# Side-chain replacements in a minibinder against LptC

An exposed protein strand poses a double chemical problem: its backbone needs hydrogen-bond partners in place of water, and its side chains need neighbours of suitable shape and polarity. Here a 63-residue minibinder meets such a site on the LPS export ABC transporter periplasmic protein LptC, from Bdellovibrionota. All structures and outcomes come from computational prediction, with no assay behind them.

Target sequence: MIYYIFKNQIFSIFLSMAHLTAITFPERITDYVGGTEGDFKIYELNKRRSLVFEPKRKEIDCNFILFEKDAKYYFNIKYSDELASQDIEIKYAEACNLYSLITDKKEYQLFECPKSILFVNKTKSKVRVNGQDFLDRAFLSKGPPIFLNEKLIYHKGITYD

Starting binder: MKVVIVKMGNKYMAWIFDEEKDKEVKVKVLSVDDSDDDVITAVVIFKGKEVTVTADKDPSQNN

In silico complex, binder last:
């Protein structure tokens, strides 16, 4: 599974008691912080390019910050047997100049290019997408589940609603 | 000039960054040449004038 991540954009990683979750970053990890004692155990692998998460309980919902030399990642760690992945490779996202339609709903549109998602808000109100507020439109990381006002709307080619 | 073009079936929409407003604005698309695999060219109305914009479809993949 490949995640294309914009630096400083929040995304979610889901864990499952059924397996470990390995995350490999583009560069060596210089530092990280997150979780509460009892949430999960972390193993460092691949000369500190990879973290492996072993969940210890199902009630996991925490912040995690990870540092590379020239980047940092903000993500939430949550529990879901349905949304969890065993192996995630992080790559850098980029905004494109051309996007193609994924879905056109009453309240929003989603578009994709190879390395990012474009979200367009069709309402007059600010919306919360993956824990961040937007008014008009946003370039989003591609790969992680997309939540609009805490409701899942897109993951792995499947639109919800 | 930063441009974002979206394809919606047979239609196109575009946004251009307006420095005076410090935000991206939606612009009218007059034509699009999407025949090249790597490049898109569009003629749009920006600030009341026809402007031709050419951009790489995936700028991170072009050398």
């Amino acid at each position: 599974m490949i995640y294309y991540i914009f630096k400083n954009q929040i995304f979610s990683i889901f864990l499952s008691m059924a397996h470990l979750t390995a995350i490999t970053f583009p560069e060596r990890i210089t530092d990280y912080v997150g979780g509460t004692e009892g949430d999960f155990k972390i193993y460092e692998l691949n000369k500190r390019r990879s973290l492996v998460f072993e969940p210890k309980r199902k009630e996991i919902d925490c912040n995690f910050i990870l540092f590379e030399k020239d980047a940092k990642y903000y993500f939430n760690i949550k529990y879901s047997d349905e949304l969890a992945s065993q192996d995630i490779e992080i790559k850098y996202a980029e905004a494109c100049n051309l996007y193609s339609l994924i879905t056109d709903k009453k309240e929003y549109q989603l578009f994709e290019c190879p390395k990012s998602i474009l979200f367009v808000n069709k309402t007059k109100s600010k919306v919360r997408v993956n824990g961040q507020d937007f008014l008009d439109r946003a370039f989003l990381s591609k790969g992680p589940p997309i939540f609009l006002n805490e409701k899942l709307i897109y993951h792995k080619g499947i639109t919800y609603d | 000039m930063k441009v974002v073009i979206v394809k919606m079936g047979n239609k196109y929409m575009a946004w251009i960054f307006d420095e005076e407003k410090d935000k991206e604005v939606k612009v009218k698309v007059l034509s699009v040449d999407d025949s090249d695999d790597d490049v898109i060219t569009a003629v749009v109305i920006f600030k009341g004038k026809e402007v031709t914009v050419t951009a790489d479809k995936d700028p991170s993949q072009n050398n």

Each variant makes one replacement in the binder and is compared with the reference, the best design so far, initially the starting binder.

## Glutamine 61 to tryptophan

Problem. The binder's loop residue Gln61 only grazes target Lys115. What happens with tryptophan here?

Solution. Computed binding goes down, and Gln61 stays. The variant has no reliable predicted placement, so contacts cannot explain the loss.

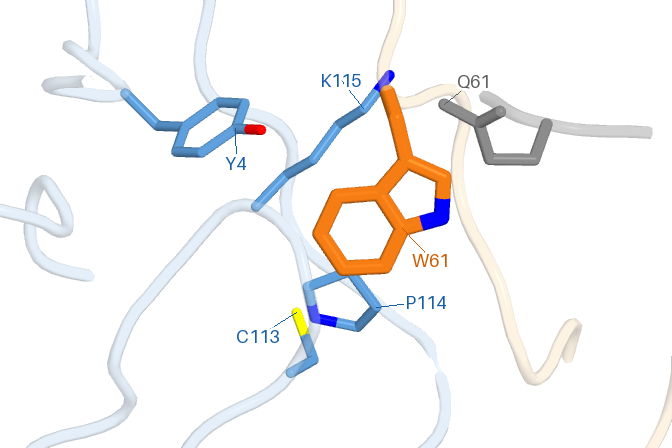
Glutamine 61 (gray) to tryptophan (orange), overlaid on the reference pose, with target Tyr4, Cys113, Pro114 and Lys115 in blue. Throughout, dashed lines are the polar contacts of just the one model drawn; the discussion ignores those that don't recur across predictions.

## Glutamate 24 to tryptophan

Problem. Glu24, on binder strand 3, rests against target Arg137 and forms a salt bridge with it. How does tryptophan compare?

Solution. The modelled interaction gets weaker, so glutamate is kept. The complex is uncertain, but losing the charge pair is a likely cause.

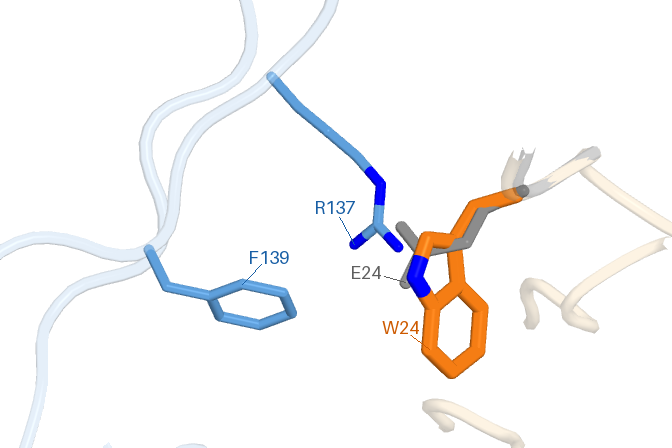
Glutamate 24 to tryptophan, overlaid on the reference pose beside target Arg137 and Phe139.

## Valine 6 to leucine

Problem. Val6, on binder strand 1, lies against target Tyr99 and Phe111. What does leucine, one carbon larger, do?

Solution. Computed binding goes up, and this variant becomes the reference. Leu6 keeps both aromatic neighbours and also reaches target Leu118, probably filling the hydrophobic patch more fully. Binder Met8 gains contact with target Leu101, and a backbone hydrogen bond to target Asn97 now comes from binder Val3 instead of Asp56.

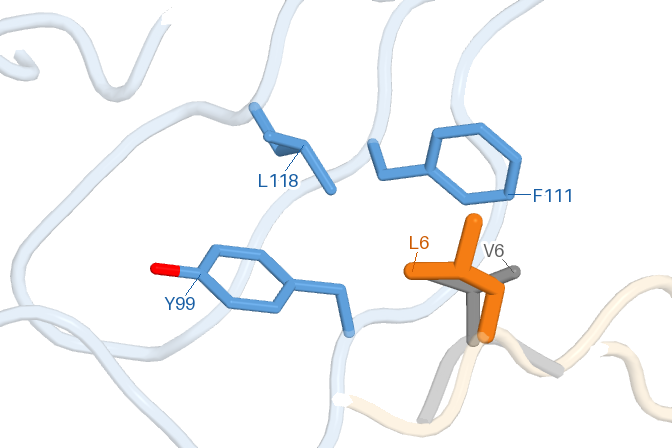
Valine 6 to leucine, with target Tyr99, Phe111 and Leu118.

## Glutamate 24 to methionine

Problem. Binder Glu24 still pairs with target Arg137. What follows if flexible, uncharged methionine takes its place?

Solution. The modelled interaction gets much weaker, and the replacement is dropped. No dependable arrangement emerges. Flexibility apparently cannot make up for the missing carboxylate.

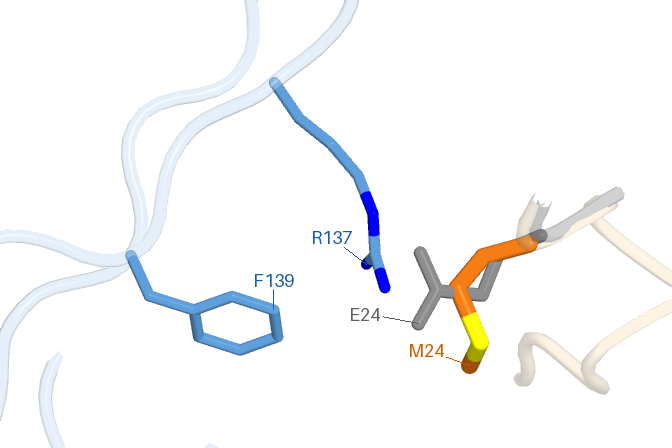
Glutamate 24 to methionine, overlaid on the reference pose near target Arg137 and Phe139.

## Lysine 57 to tryptophan

Problem. Lys57, in a binder loop, leans on target Leu98. How does tryptophan fare beside this nonpolar partner?

Solution. Computed binding goes down sharply, so Lys57 remains. The binder's position becomes uncertain; perhaps a rigid indole cannot fit where the slender lysine chain lies.

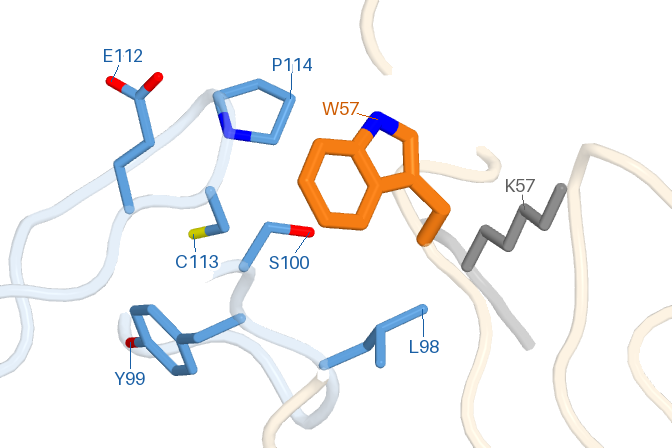
Lysine 57 to tryptophan, with target residues including Leu98, Tyr99 and Pro114.

## Glutamate 24 to phenylalanine

Problem. Aromatic rings can stack on arginine. What results when phenylalanine replaces binder Glu24, the salt-bridge partner of target Arg137?

Solution. The modelled interaction gets far weaker, with no trustworthy pose, and Glu24 is retained. Three uncharged, hydrophobic replacements have now lost ground here, suggesting that charge matters more than added packing surface.

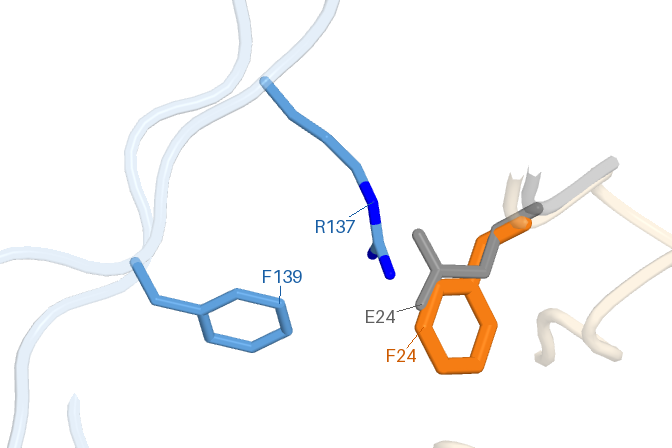
Glutamate 24 to phenylalanine, overlaid on the reference pose by target Arg137 and Phe139.

## Leucine 6 to aspartate

Problem. Binder Leu6 touches target Tyr99, Phe111 and Leu118. What is the effect of aspartate, similarly branched but charged?

Solution. Computed binding goes down steeply, and leucine stays. The prediction settles on no clear complex. Burying a carboxylate among these side chains would probably strip away its water without supplying a countercharge.

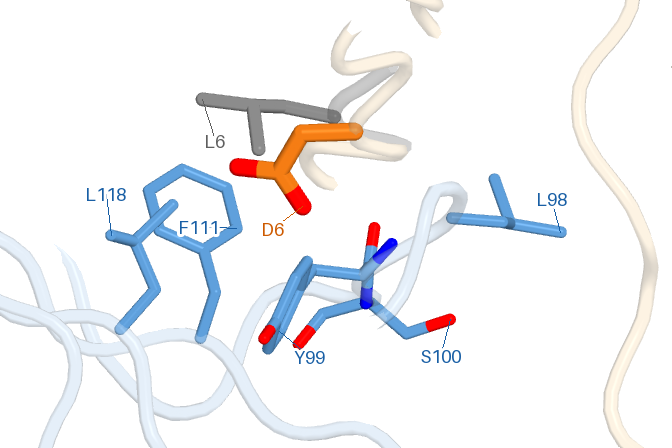
Leucine 6 to aspartate, overlaid on the reference pose, with target residues including Tyr99, Phe111 and Leu118.

## Isoleucine 40 to valine

Problem. Ile40, on binder strand 5, contacts target Leu98. What comes of shortening it to valine?

Solution. The modelled interaction gets stronger, and Val40 joins Leu6 in the reference. Valine still meets target Leu98. The backbone hydrogen bond to target Asn97 returns from binder Val3 to Asp56, and binder Ser60 gains packing against target Lys115. The smaller side chain may let the nearby loop settle more comfortably.

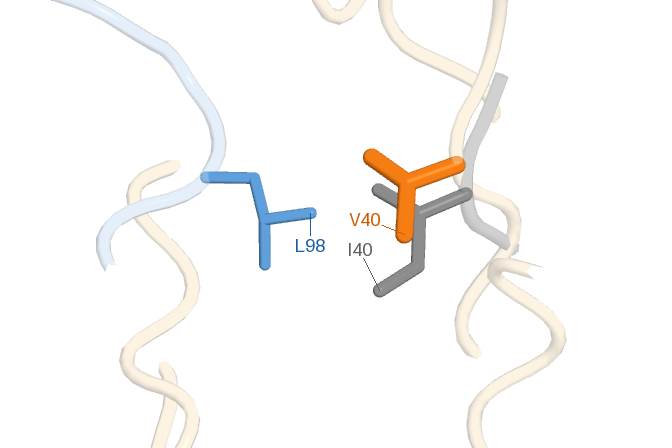
Isoleucine 40 to valine, with target Leu98.

## Proline 59 to glycine

Problem. The binder's loop residue Pro59 sits against target Cys96. What happens when glycine removes its ring?

Solution. Computed binding goes up, and Gly59 is carried forward. Its backbone hydrogen-bonds to target Asn97, while binder Lys57 gains backbone-to-backbone bonds with target Asn97 and Leu98. Binder Ser60 loses its hydrogen bond and packing with target Lys115. Glycine's freedom plausibly lets the loop align with the target backbone, outweighing those losses.

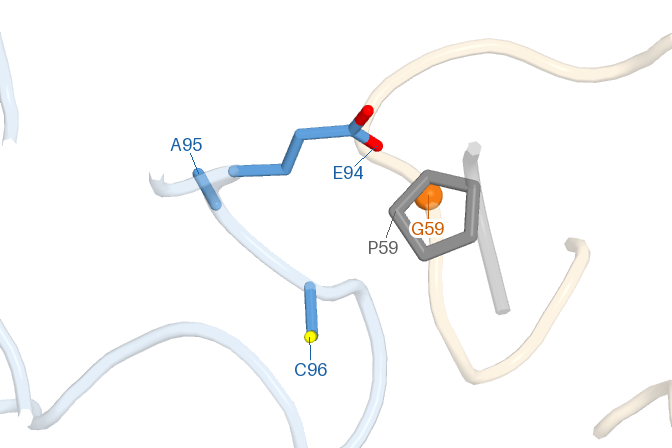
Proline 59 to glycine, with target Glu94, Ala95 and Cys96.

## Leucine 6 to proline

Problem. From binder strand 1, Leu6 reaches target Tyr99, Phe111 and Leu118. How does proline, also nonpolar, perform?

Solution. The modelled interaction gets much weaker, leaving the reference unchanged. No convincing pose is found. Proline has less reach and lacks a backbone NH, so it probably both underfills the patch and distorts the strand.

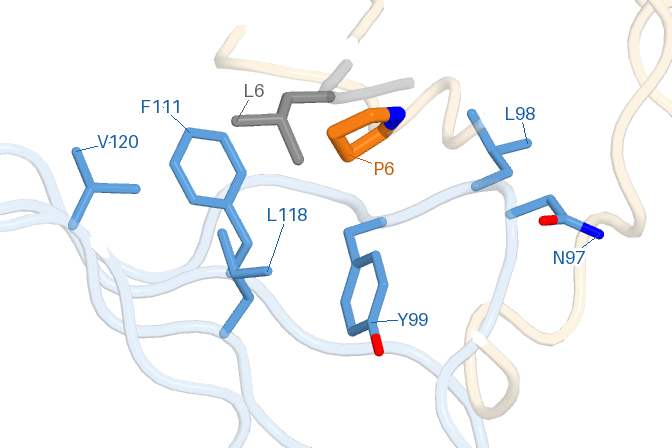
Leucine 6 to proline, overlaid on the reference pose, with target residues including Tyr99, Phe111 and Leu118.

## Valine 4 to methionine

Problem. Val4, on binder strand 1, touches target Tyr99 and Phe139. What does the longer methionine change?

Solution. Computed binding holds about level, and Val4 stays. Met4 keeps target Phe139 but loses Tyr99, suggesting some latitude in hydrophobic shape without a reward for length.

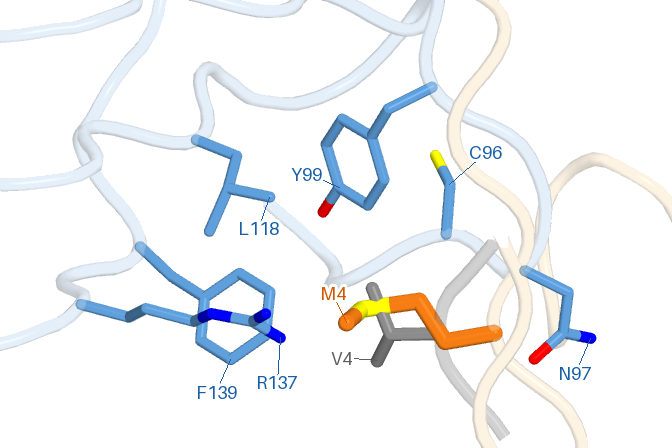
Valine 4 to methionine, with target residues including Tyr99 and Phe139.

## Isoleucine 5 to threonine

Problem. Ile5, on binder strand 1, makes backbone hydrogen bonds with target Asn97 and Tyr99 and lies against Leu98. What happens with threonine, also beta-branched but polar?

Solution. Computed binding goes down a long way, so isoleucine is kept. Thr5 preserves the same contacts, but binder Lys57 loses its backbone bond with target Leu98, while binder Ser60 gains one to Asn97. A smaller, hydroxyl-bearing side chain may cover Leu98 poorly, although the contacts only partly explain so large a loss.

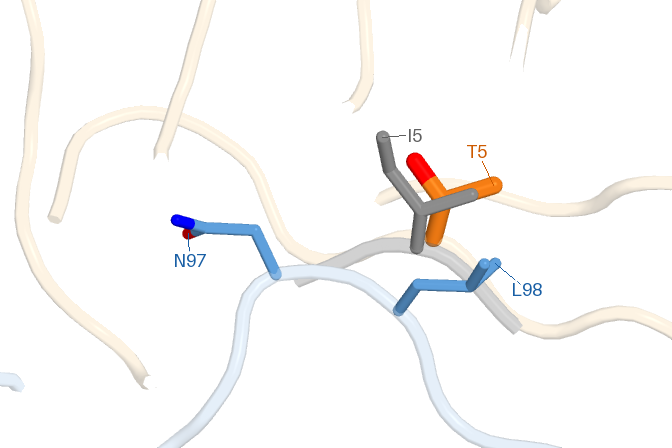
Isoleucine 5 to threonine, with the reference binder overlaid on the new pose by target Asn97 and Leu98.

## Serine 60 to methionine

Problem. Ser60, in the binder loop, now just brushes target Ala95 and Asn97. How does methionine fare?

Solution. The modelled interaction gets weaker, and serine remains. Met60 makes only glancing contact with target Glu94, so it may add exposed nonpolar surface with little in return.

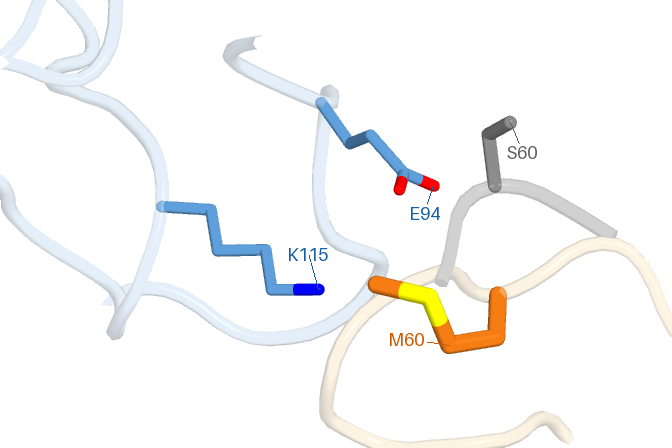
Serine 60 to methionine, with the reference binder overlaid on the new pose near target Glu94 and Lys115.

## Aspartate 58 to proline

Problem. The binder's loop residue Asp58 rests on target Pro114. What follows when proline restricts its backbone?

Solution. Computed binding goes down, and the replacement is set aside. Pro58 still touches target Pro114, but the binder shifts. Its Asp56 and Lys57 lose their backbone bonds to the target's Asn97–Leu98 segment. Binder Val3 gains a bond to Asn97, and binder Glu24 and Ala55 gain packing against target Arg137 and Leu98, respectively. These gains apparently do not repay the disrupted loop pairing.

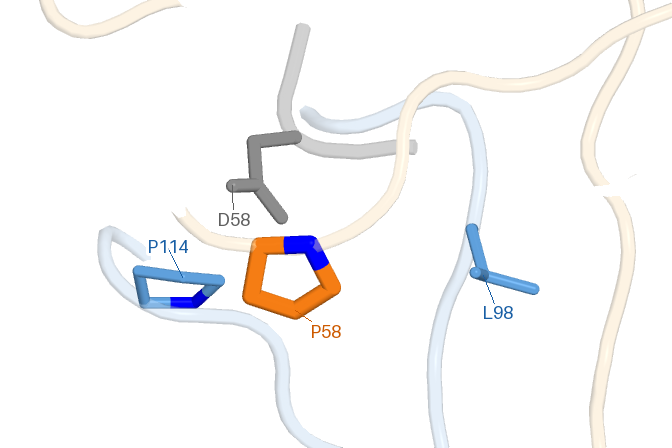
Aspartate 58 to proline, with the reference binder overlaid on the new pose beside target Leu98 and Pro114.

## Methionine 13 to glutamine

Problem. Met13, on binder strand 2, skims target Gln109 and Phe111. Does polar glutamine make a difference?

Solution. The modelled interaction is essentially unchanged, and Met13 is retained. Gln13 has no persistent target contact, consistent with a peripheral position.

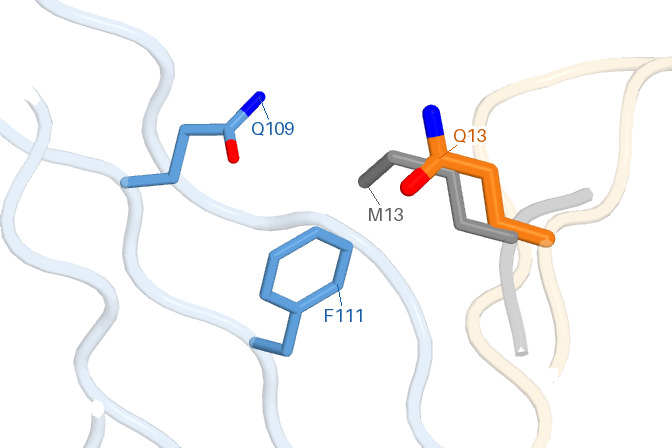
Methionine 13 to glutamine, with target Gln109 and Phe111.

## Leucine 6 to tyrosine

Problem. Binder Leu6 sits among target Tyr99, Phe111 and Leu118. What does tyrosine do in this partly aromatic setting?

Solution. Computed binding goes down, so Leu6 stays. Tyr6 touches target Phe111, Leu118 and Arg137 and hydrogen-bonds to that arginine, but loses Tyr99. The longer, flatter side chain probably fits the patch less well, despite its added bond.

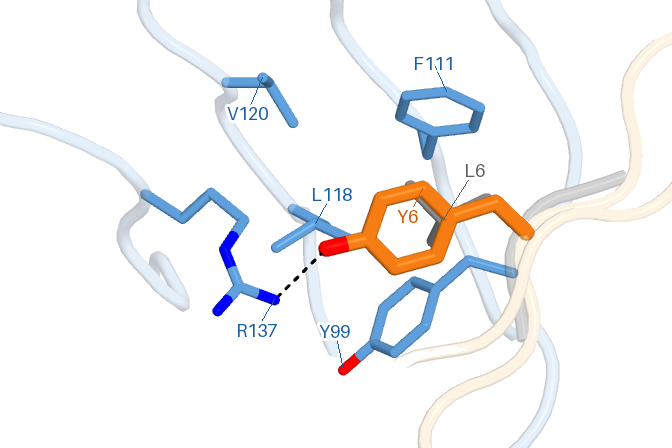
Leucine 6 to tyrosine, with target Tyr99, Phe111, Leu118, Val120 and Arg137.

## Aspartate 56 to arginine

Problem. Asp56, on binder strand 6, hydrogen-bonds through its backbone to target Asn97. What does reversing its charge with arginine do?

Solution. The modelled interaction gets stronger, and Arg56 enters the reference. It makes the same backbone bond and nothing new, so contacts do not explain the gain. Longer-range electrostatics or arginine's greater strand preference might contribute.

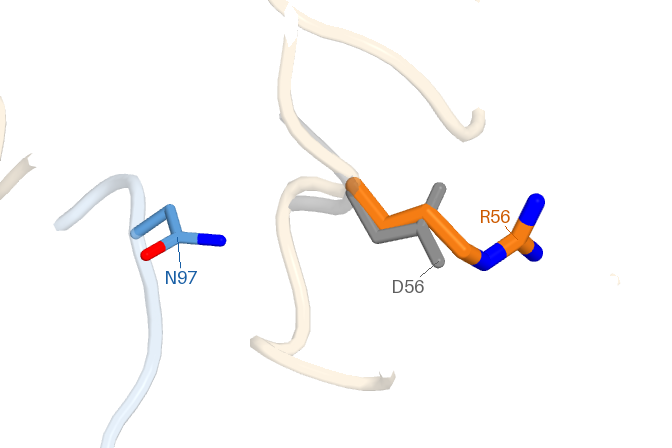
Aspartate 56 to arginine, with target Asn97.

## Tryptophan 15 to phenylalanine

Problem. Trp15, on binder strand 2, lies against target Arg137. How does the smaller phenylalanine compare?

Solution. Computed binding is about the same, and the reference keeps tryptophan. Phe15 also meets target Arg137, so a single ring seems sufficient.

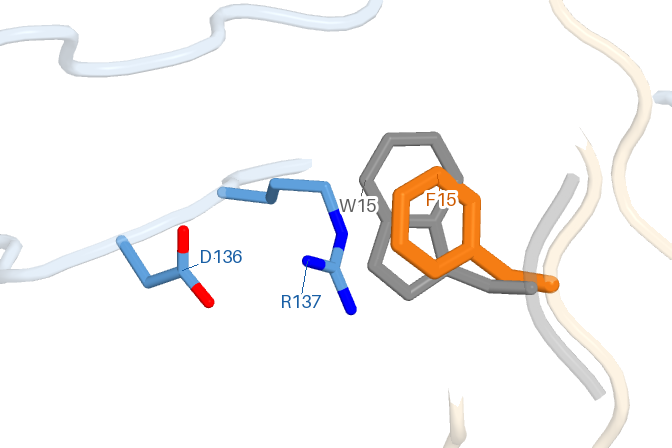
Tryptophan 15 to phenylalanine, with target Asp136 and Arg137.

## Lysine 7 to arginine

Problem. Lys7, on binder strand 1, pairs its backbone with target Tyr99 and Leu101. What changes with arginine?

Solution. The modelled interaction stays roughly as strong, and Lys7 remains. Arg7 preserves the pairing, touches target Leu98 and hydrogen-bonds to target Ser100. The cost of ordering and desolvating the side chain may offset these additions.

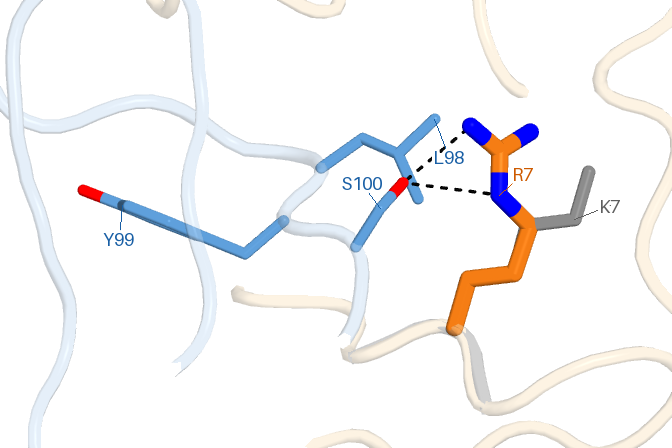
Lysine 7 to arginine, with target Leu98, Tyr99 and Ser100.

## The resulting design and what this target favors

The best design combines valine 6 to leucine, isoleucine 40 to valine, proline 59 to glycine and aspartate 56 to arginine. Its computed binding is far stronger than the starting binder's, and its interface is predicted with confidence.

Final binder: MKVVILKMGNKYMAWIFDEEKDKEVKVKVLSVDDSDDDVVTAVVIFKGKEVTVTARKDGSQNN

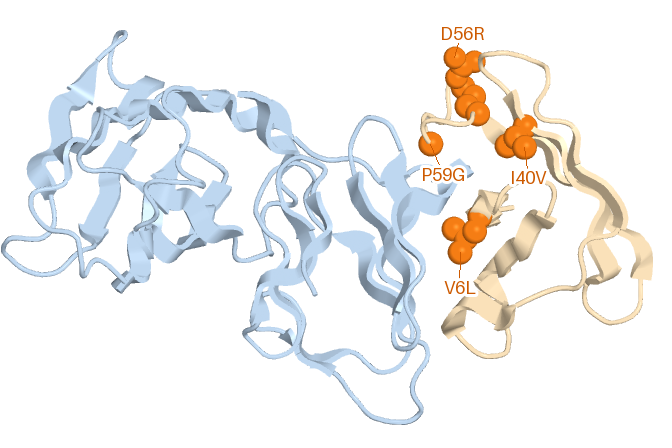
The whole final complex, with the target pale blue, the binder pale orange and side chains that differ from the start as orange spheres.

The predictions favor a binder whose first strand pairs with the target backbone at Asn97, Tyr99 and Leu101, through binder Ile5 and Lys7, with hydrophobic side chains alongside. Binder position 5 prefers isoleucine to threonine against target Leu98. Position 6 does best with leucine against target Tyr99, Phe111 and Leu118; valine and tyrosine do less well, and aspartate and proline far less. Binder Val4 and Met8 extend this nonpolar surface.

Beside target Arg137, the predictions favor glutamate at binder position 24 and accept tryptophan or phenylalanine at 15. Near target Asn97 and Leu98, they favor valine at binder position 40, arginine at 56, lysine at 57 and glycine at 59, with the backbone of 56 and 57 bonded to the target. The replacements tried at binder positions 4, 7 and 13 make little predicted difference.

The changes to avoid, on these predictions, are hydrophobic replacements for the salt bridge, polar side chains at binder positions 5 and 6, proline at 6 or 58, and large hydrophobic side chains at loop positions 57, 60 and 61.